The target is an Hpt protein from Sediminispirochaeta, possibly a single domain of it.

Target sequence: MRCMETIIHFDAAESALRLDRETLLMLLDAFFSTREDYIKPIKGAIESRDAEALRSEAHRLKGAANNLRVTKIGTLAQTLEKSSSDADPSLLLSTLEQIEVSFSAGEKELSVLKSEV

Starting minibinder: NDVEEKIEEIIKEFYKFAFKIIKKFAKRIREEGEDDGEAEEDIIEELIYLLAIIVKFVIRKIKKLLKKQ

Co-folded model of the target and the binder:
């Protein structure tokens, strides 16, 4: 394993949102457990070449991710949002794959955070 | 019955976390946002995104519960 990029910037989120640990963990759990509600519409929009739908869904994911300081996913979502009209579908799908990997990595981080009481 | 009890549990969990979030954000608005309209708007926007996450999560839990019927 080379440099591991942190998916969940937990201390930053706790400081910025001023929420207790239990509440922040619940929010993160809600975000990660509903990943398909972001991924499916984004994938569908890319496959149907619907740039407006892609932009809208990517914007929604960006907002949720950045608010929770899951900034890798937020940055990737911004890439999709800004590239929605111009990018080749294969590049858009590659970016979505990176989002899926980041969701999976973040879920592992969340599991560790929950176990640390 | 069973479904009603499970829905009540979901609603109680929603109240618990939503109340904590709204209370903290109300305090932040009073402390950071009263004389700075951009700060206030940013704090409100954050609140809206967080509440939307909780609402989506609650809707998903209710949908799963109803499909088990």
């Amino acid at each position: 394993m080379r440099c591991m990029e942190t998916i969940i910037h937990f201390d930053a989120a706790e400081s910025a949102l001023r929420l207790d640990r239990e509440t922040l963990l619940m929010l993160l759990d809600a975000f990660f457990s509903t990943r398909e509600d972001y991924i499916k519409p984004i994938k569908g929009a890319i496959e149907s070449r619907d740039a407006e739908a892609l932009r809208s869904e990517a914007h929604r994911l960006k907002g949720a991710a950045n608010n929770l300081r899951v900034t890798k996913i937020g940055t990737l979502a911004q890439t999709l949002e800004k590239s929605s009209s111009d990018a080749d579908p294969s590049l858009l799908l590659s970016t979505l794959e990176q989002i899926e990997v980041s969701f999976s990595a973040g879920e592992k981080e969340l599991s560790v955070l929950k176990s640390e009481v | 019955n069973d479904v009603e009890e499970k829905i009540e549990e979901i609603i109680k969990e929603f109240y618990k976390f939503a109340f904590k979030i709204i209370k903290k954000f109300a305090k932040r608005i009073r402390e950071e946002g009263e004389d700075d309209g951009e700060a206030e708007e940013d704090i409100i926007e954050e609140l809206i995104y967080l509440l939307a996450i909780i609402v989506k999560f609650v809707i998903r839990k209710i949908k799963k519960l109803l499909k088990k019927q």

Every structure and every effect on binding described here is computed, read from a structure prediction model's view of the interface, and none of it has been measured.

## Position 28, to aspartate

After the R28→D mutation, does predicted binding to the target go down? Yes, it goes down. In the starting design, R28 sits on the binder's first helix and lies against the target's R18, an odd pairing because both are positively charged. An aspartate should suit R18 better on charge alone, yet the model no longer places the residue with confidence, so its new contacts can't be read. The loss stays unexplained, and the starting design remains the working design.

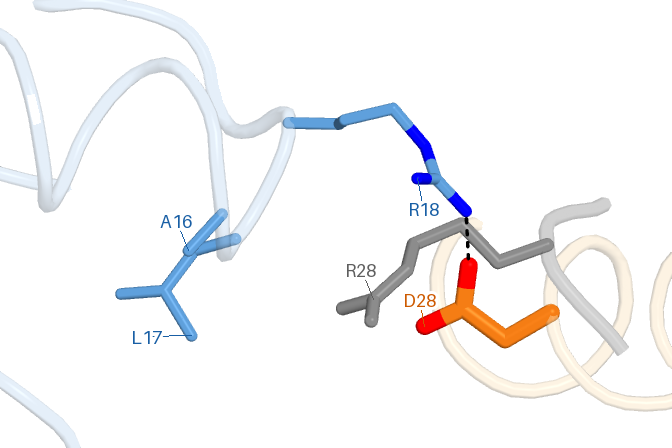
Close-up of R28→D, with the old side chain in gray, the new one in orange and the target's A16, L17 and R18 in blue. Each close-up shows one of several predicted models, with close polar atoms joined by dashes; the description keeps to bonds found in a majority of the models.

## Positions 21, 28 and 60 together

Is the I21→L/R28→S/R60→N mutant worth pursuing for binding? No, it is predicted to bind far worse. In the working design, the binder's I21 rests on the target's L19, T23 and L27, and R28 lies along R18. On the second helix, the binder's R60 covers T34 and forms a salt bridge with D37. None of the three replacements is placed confidently. Serine and asparagine are both shorter than arginine and uncharged, so the D37 salt bridge has probably gone, but the trio can't be untangled. The working design stays.

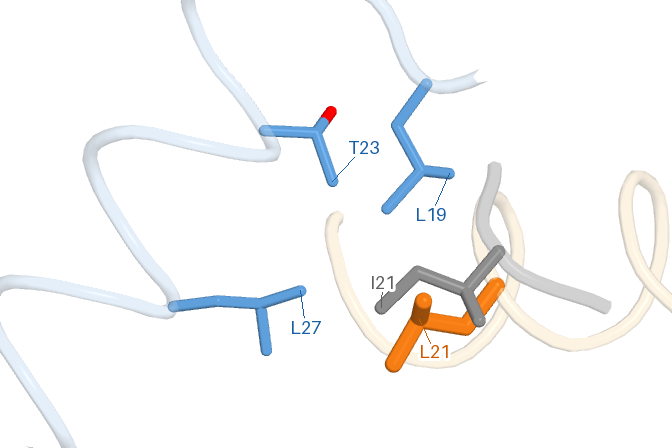
Close-up of I21→L beside the target's L19, T23 and L27.

## Positions 20, 53 and 56 together

Is the K20→D/I53→M/K56→E mutant going to bind the target worse? Yes, worse, by the model's reckoning. Before the change, the binder's K20 makes salt bridges with the target's D20 and E22, I53 nestles among A30, F31, A64 and L68, and K56 lies against D37, close to the target's R60. Afterwards the model commits to no clear position for any of them. An acid at position 20 would face two target acids, so repulsion is a likely contributor, though the other two mutations may share the blame. Nothing is carried forward.

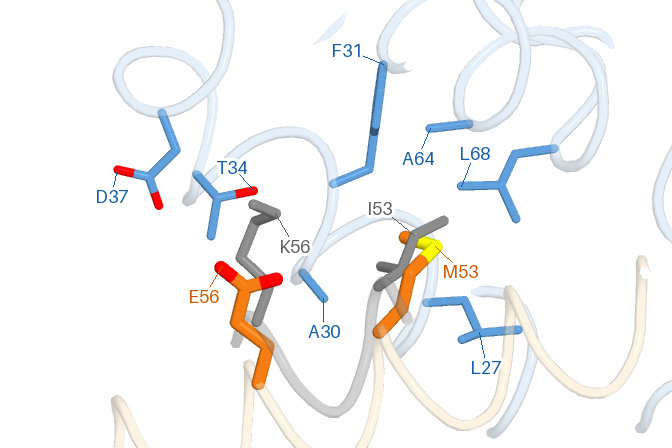
Close-up of I53→M and K56→E near the target's L27, A30, F31, T34, D37, A64 and L68.

## Position 21, to leucine

What would you expect I21→L, on its own, to do to the strength of binding? Probably weaken it, according to the prediction. Leucine is as greasy as isoleucine and still touches the target's L19 and L27, but the contact with T23 disappears. Nearby, the binder's K20 also loses its salt bridge with E22. Since greasiness barely changes, the shape of the side chain probably matters here. The working design is still the starting one.

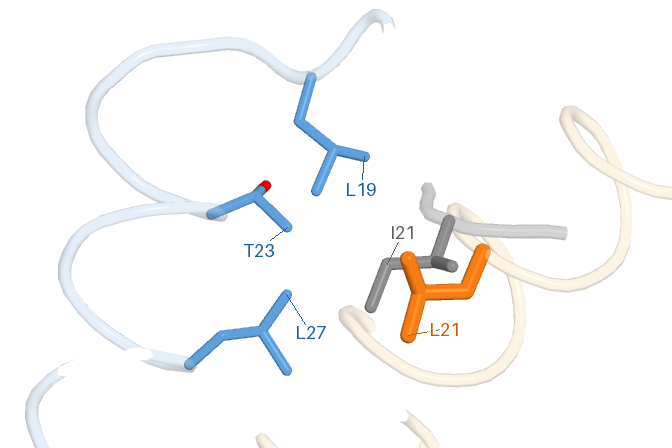
Close-up of I21→L alone, with the target's L19, T23 and L27.

## Positions 20, 25 and 49 together

After the K20→R/F25→L/Y49→T mutations, does predicted binding go down? No, it stays about level. R20 keeps both of lysine's salt bridges, to the target's D20 and E22, and adds a hydrogen bond to T23. F25 had only a marginal touch on L17, and L25 has no steady contact at all. On the second helix, Y49 leaves G63 and N67, while its replacement T49 sits on A64 instead. L50 also lets go of L17. Perhaps the gain at position 20 offsets small losses elsewhere, but the trio doesn't show which change does what. The working design is unchanged.

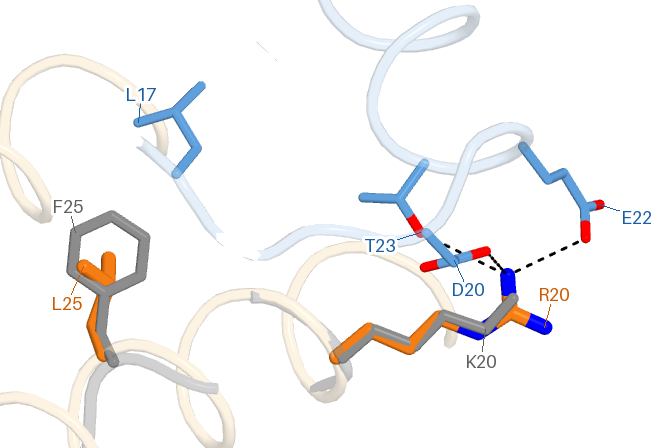
Close-up of K20→R and F25→L with the target's L17, D20, E22 and T23.

## Position 21, to asparagine

Is the I21→N mutant worth pursuing for binding? No, it is predicted to bind far worse. I21 is the residue that lies against the target's L19, T23 and L27, and the model finds no dependable placement for asparagine there. The likely reason is polarity: asparagine offers little to a surface that includes two leucines. The working design keeps its isoleucine.

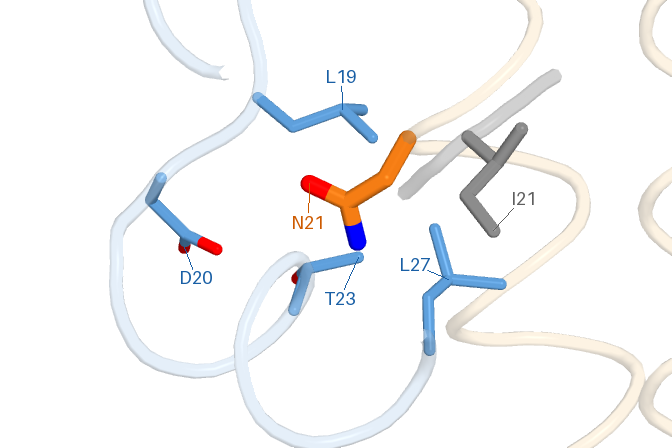
Close-up of I21→N, laid onto the earlier design's pose, with the target's L19, D20, T23 and L27.

## Position 56, to glutamate

Is the K56→E mutant going to bind the target worse? No, about equally, the model predicts. K56 lies against the target's D37 but has the target's R60, another positive charge, close by. Glutamate reverses the arrangement: it forms a salt bridge with that R60 and now sits near D37 as a fellow negative charge. One favorable and one unfavorable pairing exist either way, which probably explains the balance. The mutation isn't carried forward.

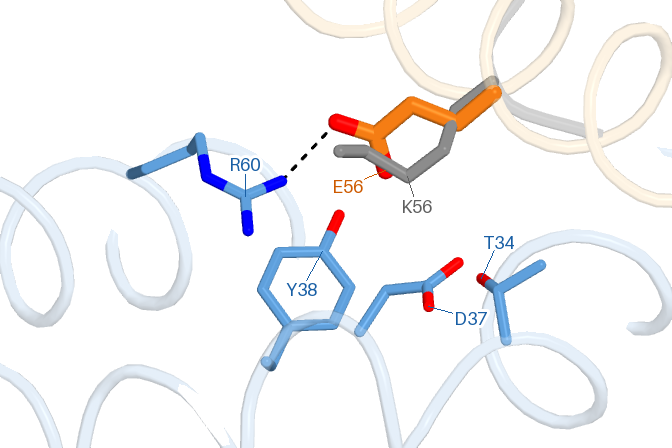
Close-up of K56→E with the target's T34, D37, Y38 and R60.

## Positions 17, 28 and 57 together

What would you expect F17→V/R28→Q/F57→K to do to the strength of binding? Probably weaken it, and by a large margin in the prediction. In the working design, F17 covers the target's E22, T23 and M26, R28 lies on R18, and F57 sits against A30 from the second helix. No confident placement emerges for the new side chains. Two aromatic rings are lost at once, one to a smaller side chain and one to a charged one, which plausibly costs greasy contact. The mutant can't say which loss weighs most, and the working design stands.

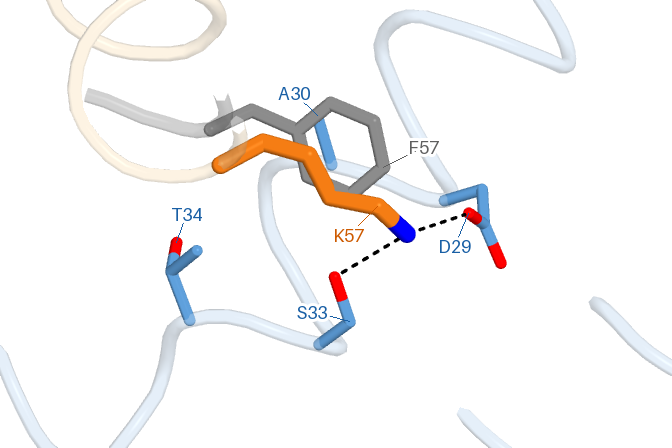
Close-up of F57→K with the target's D29, A30, S33 and T34.

## Positions 20, 21 and 46 together

After the K20→R/I21→V/E46→T mutations, does predicted binding go down? No, it goes up instead, by a large margin. R20 holds its salt bridge with the target's E22 and lies against T23, while the bridge to D20 passes to the binder's K24. V21 only grazes T23 and L27. T46 swaps E46's contact with N67 for a hydrogen bond to it. F17 shifts from E22 and T23 toward L27, K56 reaches T34, and K16 loses its bridge to E22. These contacts are a mixture of gains and losses that doesn't fully explain so big a jump, and no single mutation can claim it. All three are carried forward in the new working design.

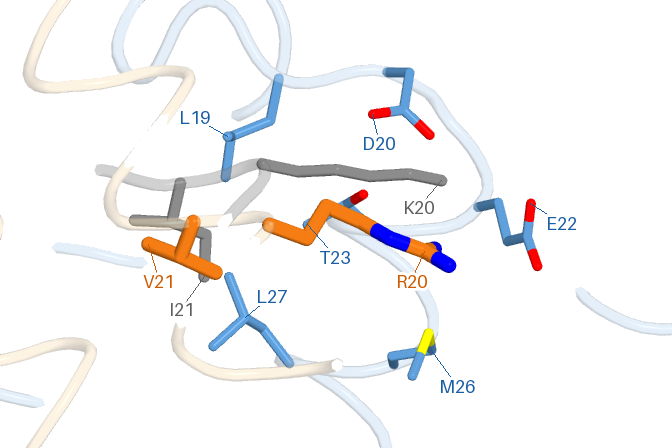
Close-up of K20→R and I21→V with the target's L19, D20, E22, T23, M26 and L27.

## Position 28, to glutamine

Is the R28→Q mutant worth pursuing for binding? No, it is predicted to bind worse. In the new working design, R28's side chain hydrogen-bonds to the backbone of the target's A16 and lies on R18. Glutamine still rests on R18 and hydrogen-bonds to the backbone of L17 instead. It even removes the like charge beside R18, so the listed contacts don't account for the drop. Arginine stays.

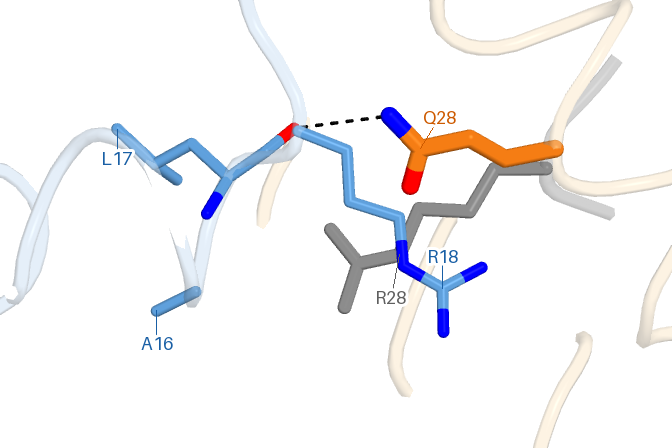
Close-up of R28→Q with the target's A16, L17 and R18.

## Position 57, to tryptophan

Is the F57→W mutant going to bind the target worse? No, better, the model predicts. F57 touches the target's A30 and T34, and W57 keeps only A30. Around it, though, the interface fills in: the binder's F17 now reaches A30 too, R20 lies against E22, and V21 settles on L27. Tryptophan's larger aromatic surface probably helps, even though its own list of contacts gets shorter. This mutation stands alone, so the predicted gain is its own, and W57 joins the working design.

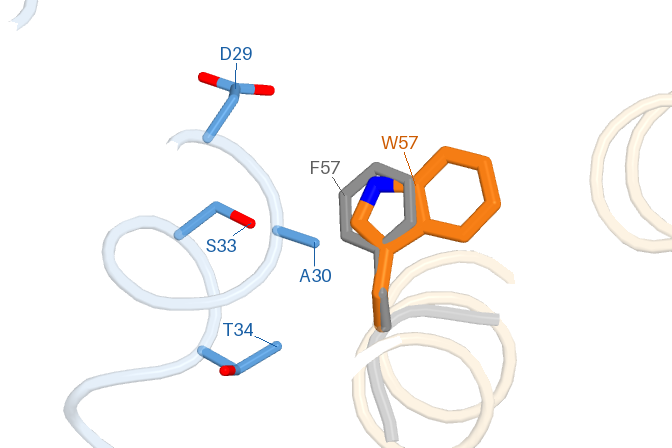
Close-up of F57→W with the target's D29, A30, S33 and T34.

## Positions 17, 22 and 56 together

What would you expect F17→H/I22→T/K56→L to do to the strength of binding? Probably weaken it, and the predicted drop is large. F17 spans the target's M26, L27 and A30, whereas H17 holds on to M26 alone. Position 22 has no steady target contact before or after, and L56 keeps all of K56's neighbors: T34, D37 and Y38. R20 also loses its packing against E22 and its hydrogen bond to T23. Histidine is smaller and more polar than phenylalanine, a plausible source of trouble, but the three mutations arrive together. The working design doesn't change.

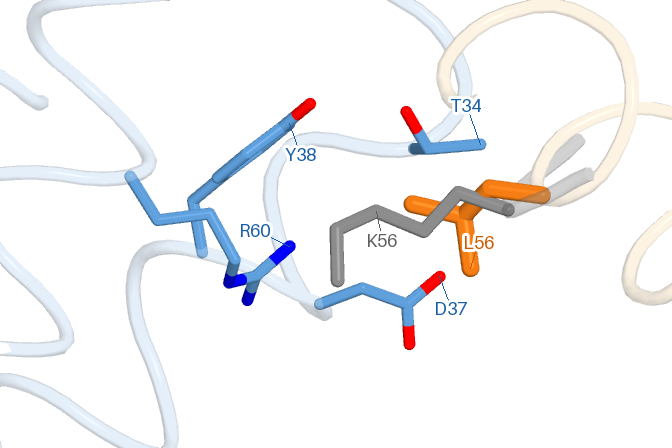
Close-up of K56→L, from the triple mutant, with the target's T34, D37, Y38 and R60.

## Positions 24, 28 and 60 together

After the K24→E/R28→K/R60→K mutations, does predicted binding go down? Yes, it goes down, and far. K24 bridges to the target's D20 and touches L19, but E24 gives up both and lies on R18. K28 hydrogen-bonds to the backbone of A16 rather than L17 and no longer packs against R18. K60 keeps the hydrogen bond to the backbone of S33 but drops T34 and the salt bridge to D37. R20 loses E22 altogether, and F17 loses A30. New contacts from T46, Y49 and L50 don't make up the difference. Putting a negative charge near D20 probably hurts, though its share can't be isolated. The working design holds.

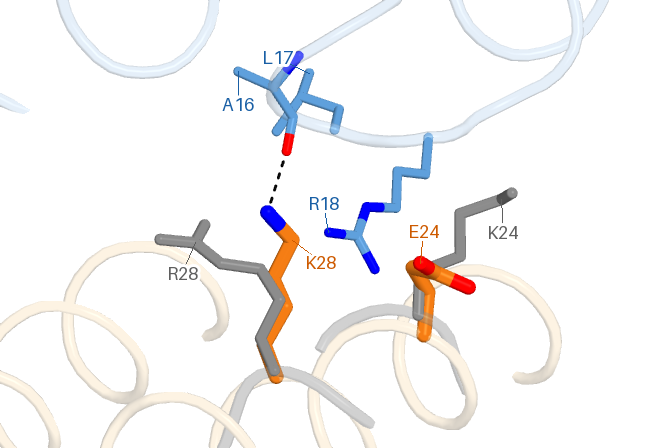
Close-up of K24→E and R28→K, with the old binder laid onto the new pose, near the target's A16, L17 and R18.

## Positions 20, 24 and 60 together

Is the R20→H/K24→N/R60→Y mutant worth pursuing for binding? No, it is predicted to bind worse. R20 bridges to the target's D20 and E22, hydrogen-bonds to T23 and covers M26. H20 keeps hydrogen bonds to D20 and T23 but no contact with E22 or M26. N24 stays on L19 and hydrogen-bonds to the backbone of R18, without K24's bridge to D20. Y60 touches T34 but can't replace the binder arginine's bridge to D37. The common thread is lost positive charge opposite target acids, a likely reason for the decline. None of the three is kept.

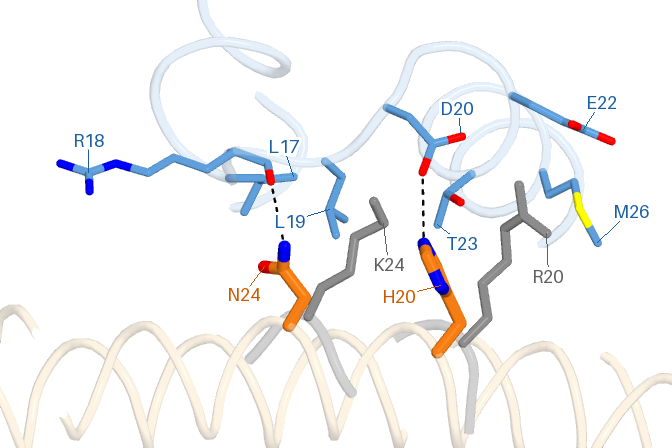
Close-up of R20→H and K24→N with the target's L17, R18, L19, D20, E22, T23 and M26.

## Positions 17, 25 and 32 together

Is the F17→Q/F25→Y/E32→L mutant going to bind the target worse? Yes, far worse, in the model's view. Q17 touches only M26, where F17 also covered the target's L27 and A30. F25 rests on L19, while Y25 turns to a hydrogen bond with the backbone of L17. E32 had a salt bridge with R18, and L32 has no steady contact. L50 and I54 pick up L17 and M26, but V21 loses L27 and K24 loses D20. Trading a greasy ring for a polar chain and an acid for a neutral residue both plausibly cost binding. The working design remains.

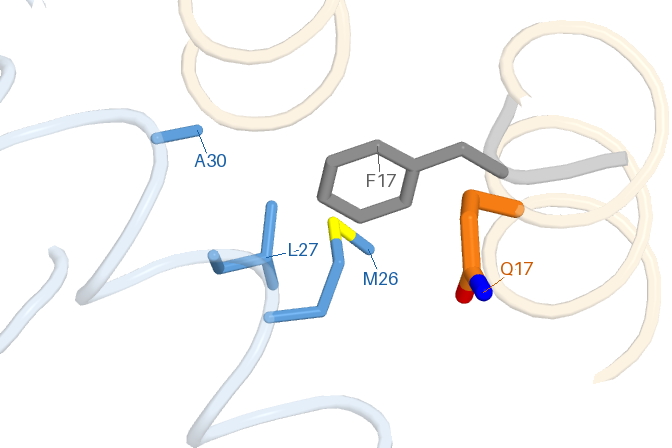
Close-up of F17→Q with the target's M26, L27 and A30.

## Position 20, to leucine

What would you expect R20→L to do to the strength of binding? Probably weaken it, the model says. R20 has the busiest set of contacts on the first helix: salt bridges to the target's D20 and E22, a hydrogen bond to T23, and packing against E22, T23 and M26. L20 merely brushes M26. Leucine has no charge to offer the two acids, which is the likely reason for the loss. With nothing else changed, the drop belongs to this position, and R20 stays.

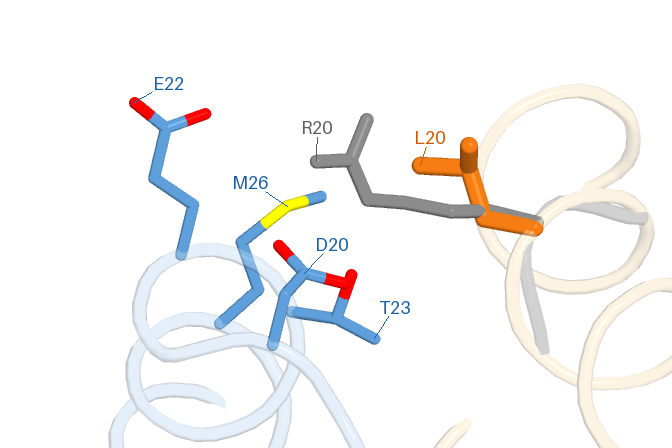
Close-up of R20→L with the target's D20, E22, T23 and M26.

## Positions 17, 31 and 32 together

After the F17→P/E31→Q/E32→L mutations, does predicted binding go down? Yes, it goes down a long way. P17 touches M26 but not the target's L27 or A30. E31 had only a fleeting contact with R18, which Q31 loses, and L32 gives up E32's salt bridge to the same residue. L50 gains L17, which is little compensation. Proline is smaller than phenylalanine and lacks its aromatic ring, so it probably covers less of the greasy patch, though the lost acid may matter too. The working design is untouched.

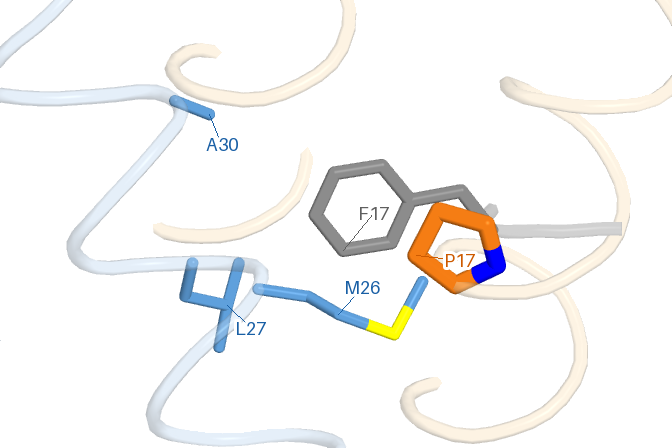
Close-up of F17→P with the target's M26, L27 and A30.

## Position 56, to leucine

Is the K56→L mutant worth pursuing for binding? Not for binding, since the prediction is essentially unchanged. L56 touches the same three target residues as K56: T34, D37 and Y38. The one recorded loss is next door, where the binder's R60 drops its hydrogen bond to the backbone of S33. Charge at position 56 probably counts for little, as both the acid and the greasy residue hold level when tried alone. Lysine stays.

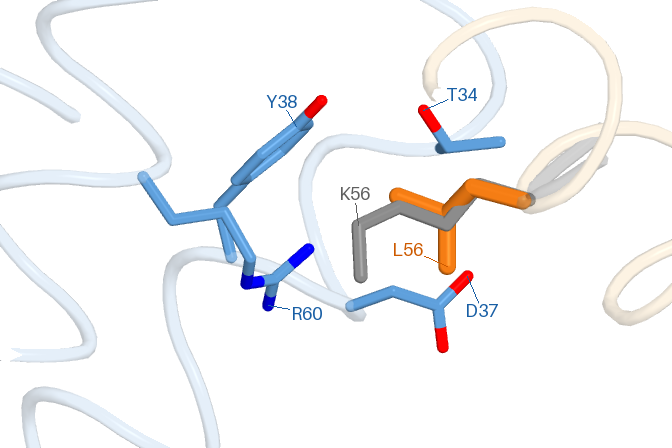
Close-up of K56→L alone, with the target's T34, D37, Y38 and R60.

## The best design and what this target wants

The best design by prediction is the starting binder with K20→R/I21→V/E46→T/F57→W, and its computed advantage over the start is large.

Final sequence: NDVEEKIEEIIKEFYKFAFRVIKKFAKRIREEGEDDGEAEEDIIETLIYLLAIIVKWVIRKIKKLLKKQ

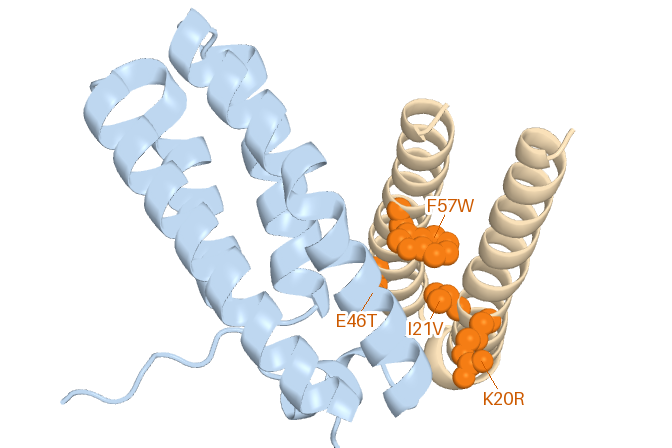
The whole final complex, with the target in pale blue, the binder in pale orange and the side chains that differ from the start as orange spheres.

The predictions favor a binder that matches two kinds of surface. Along its first helix, the target's D20 and E22 call for positive charge. Arginine at position 20 serves them well, and leucine there loses predicted binding on its own. Lysine at 24 appears to help with D20, though its replacements were only tried in company. The target's R18 seems to want an acid at 32, again with that doubt. Arginine at 28 is worth keeping, since aspartate and glutamine each weaken the prediction alone, for reasons the contacts don't reveal.

The greasy patch around M26, L27 and A30 favors a large aromatic at 17: valine, histidine, glutamine and proline all appear in mutants that fall far, though never alone. Position 21 favors isoleucine or valine over leucine, and asparagine is best avoided. Tryptophan at 57 is the clearest single gain. Isoleucine at 53 fits the pocket of A30, F31, A64 and L68, and the one mutant that replaces it declines, along with two other changes.

Near D37, arginine at 60 looks valuable, although its replacements always came with other mutations. Position 56 is the forgiving one, where lysine, glutamate and leucine come out about even. Above all, the predictions warn against acids facing D20 and E22, and against polar or undersized side chains on the greasy patch.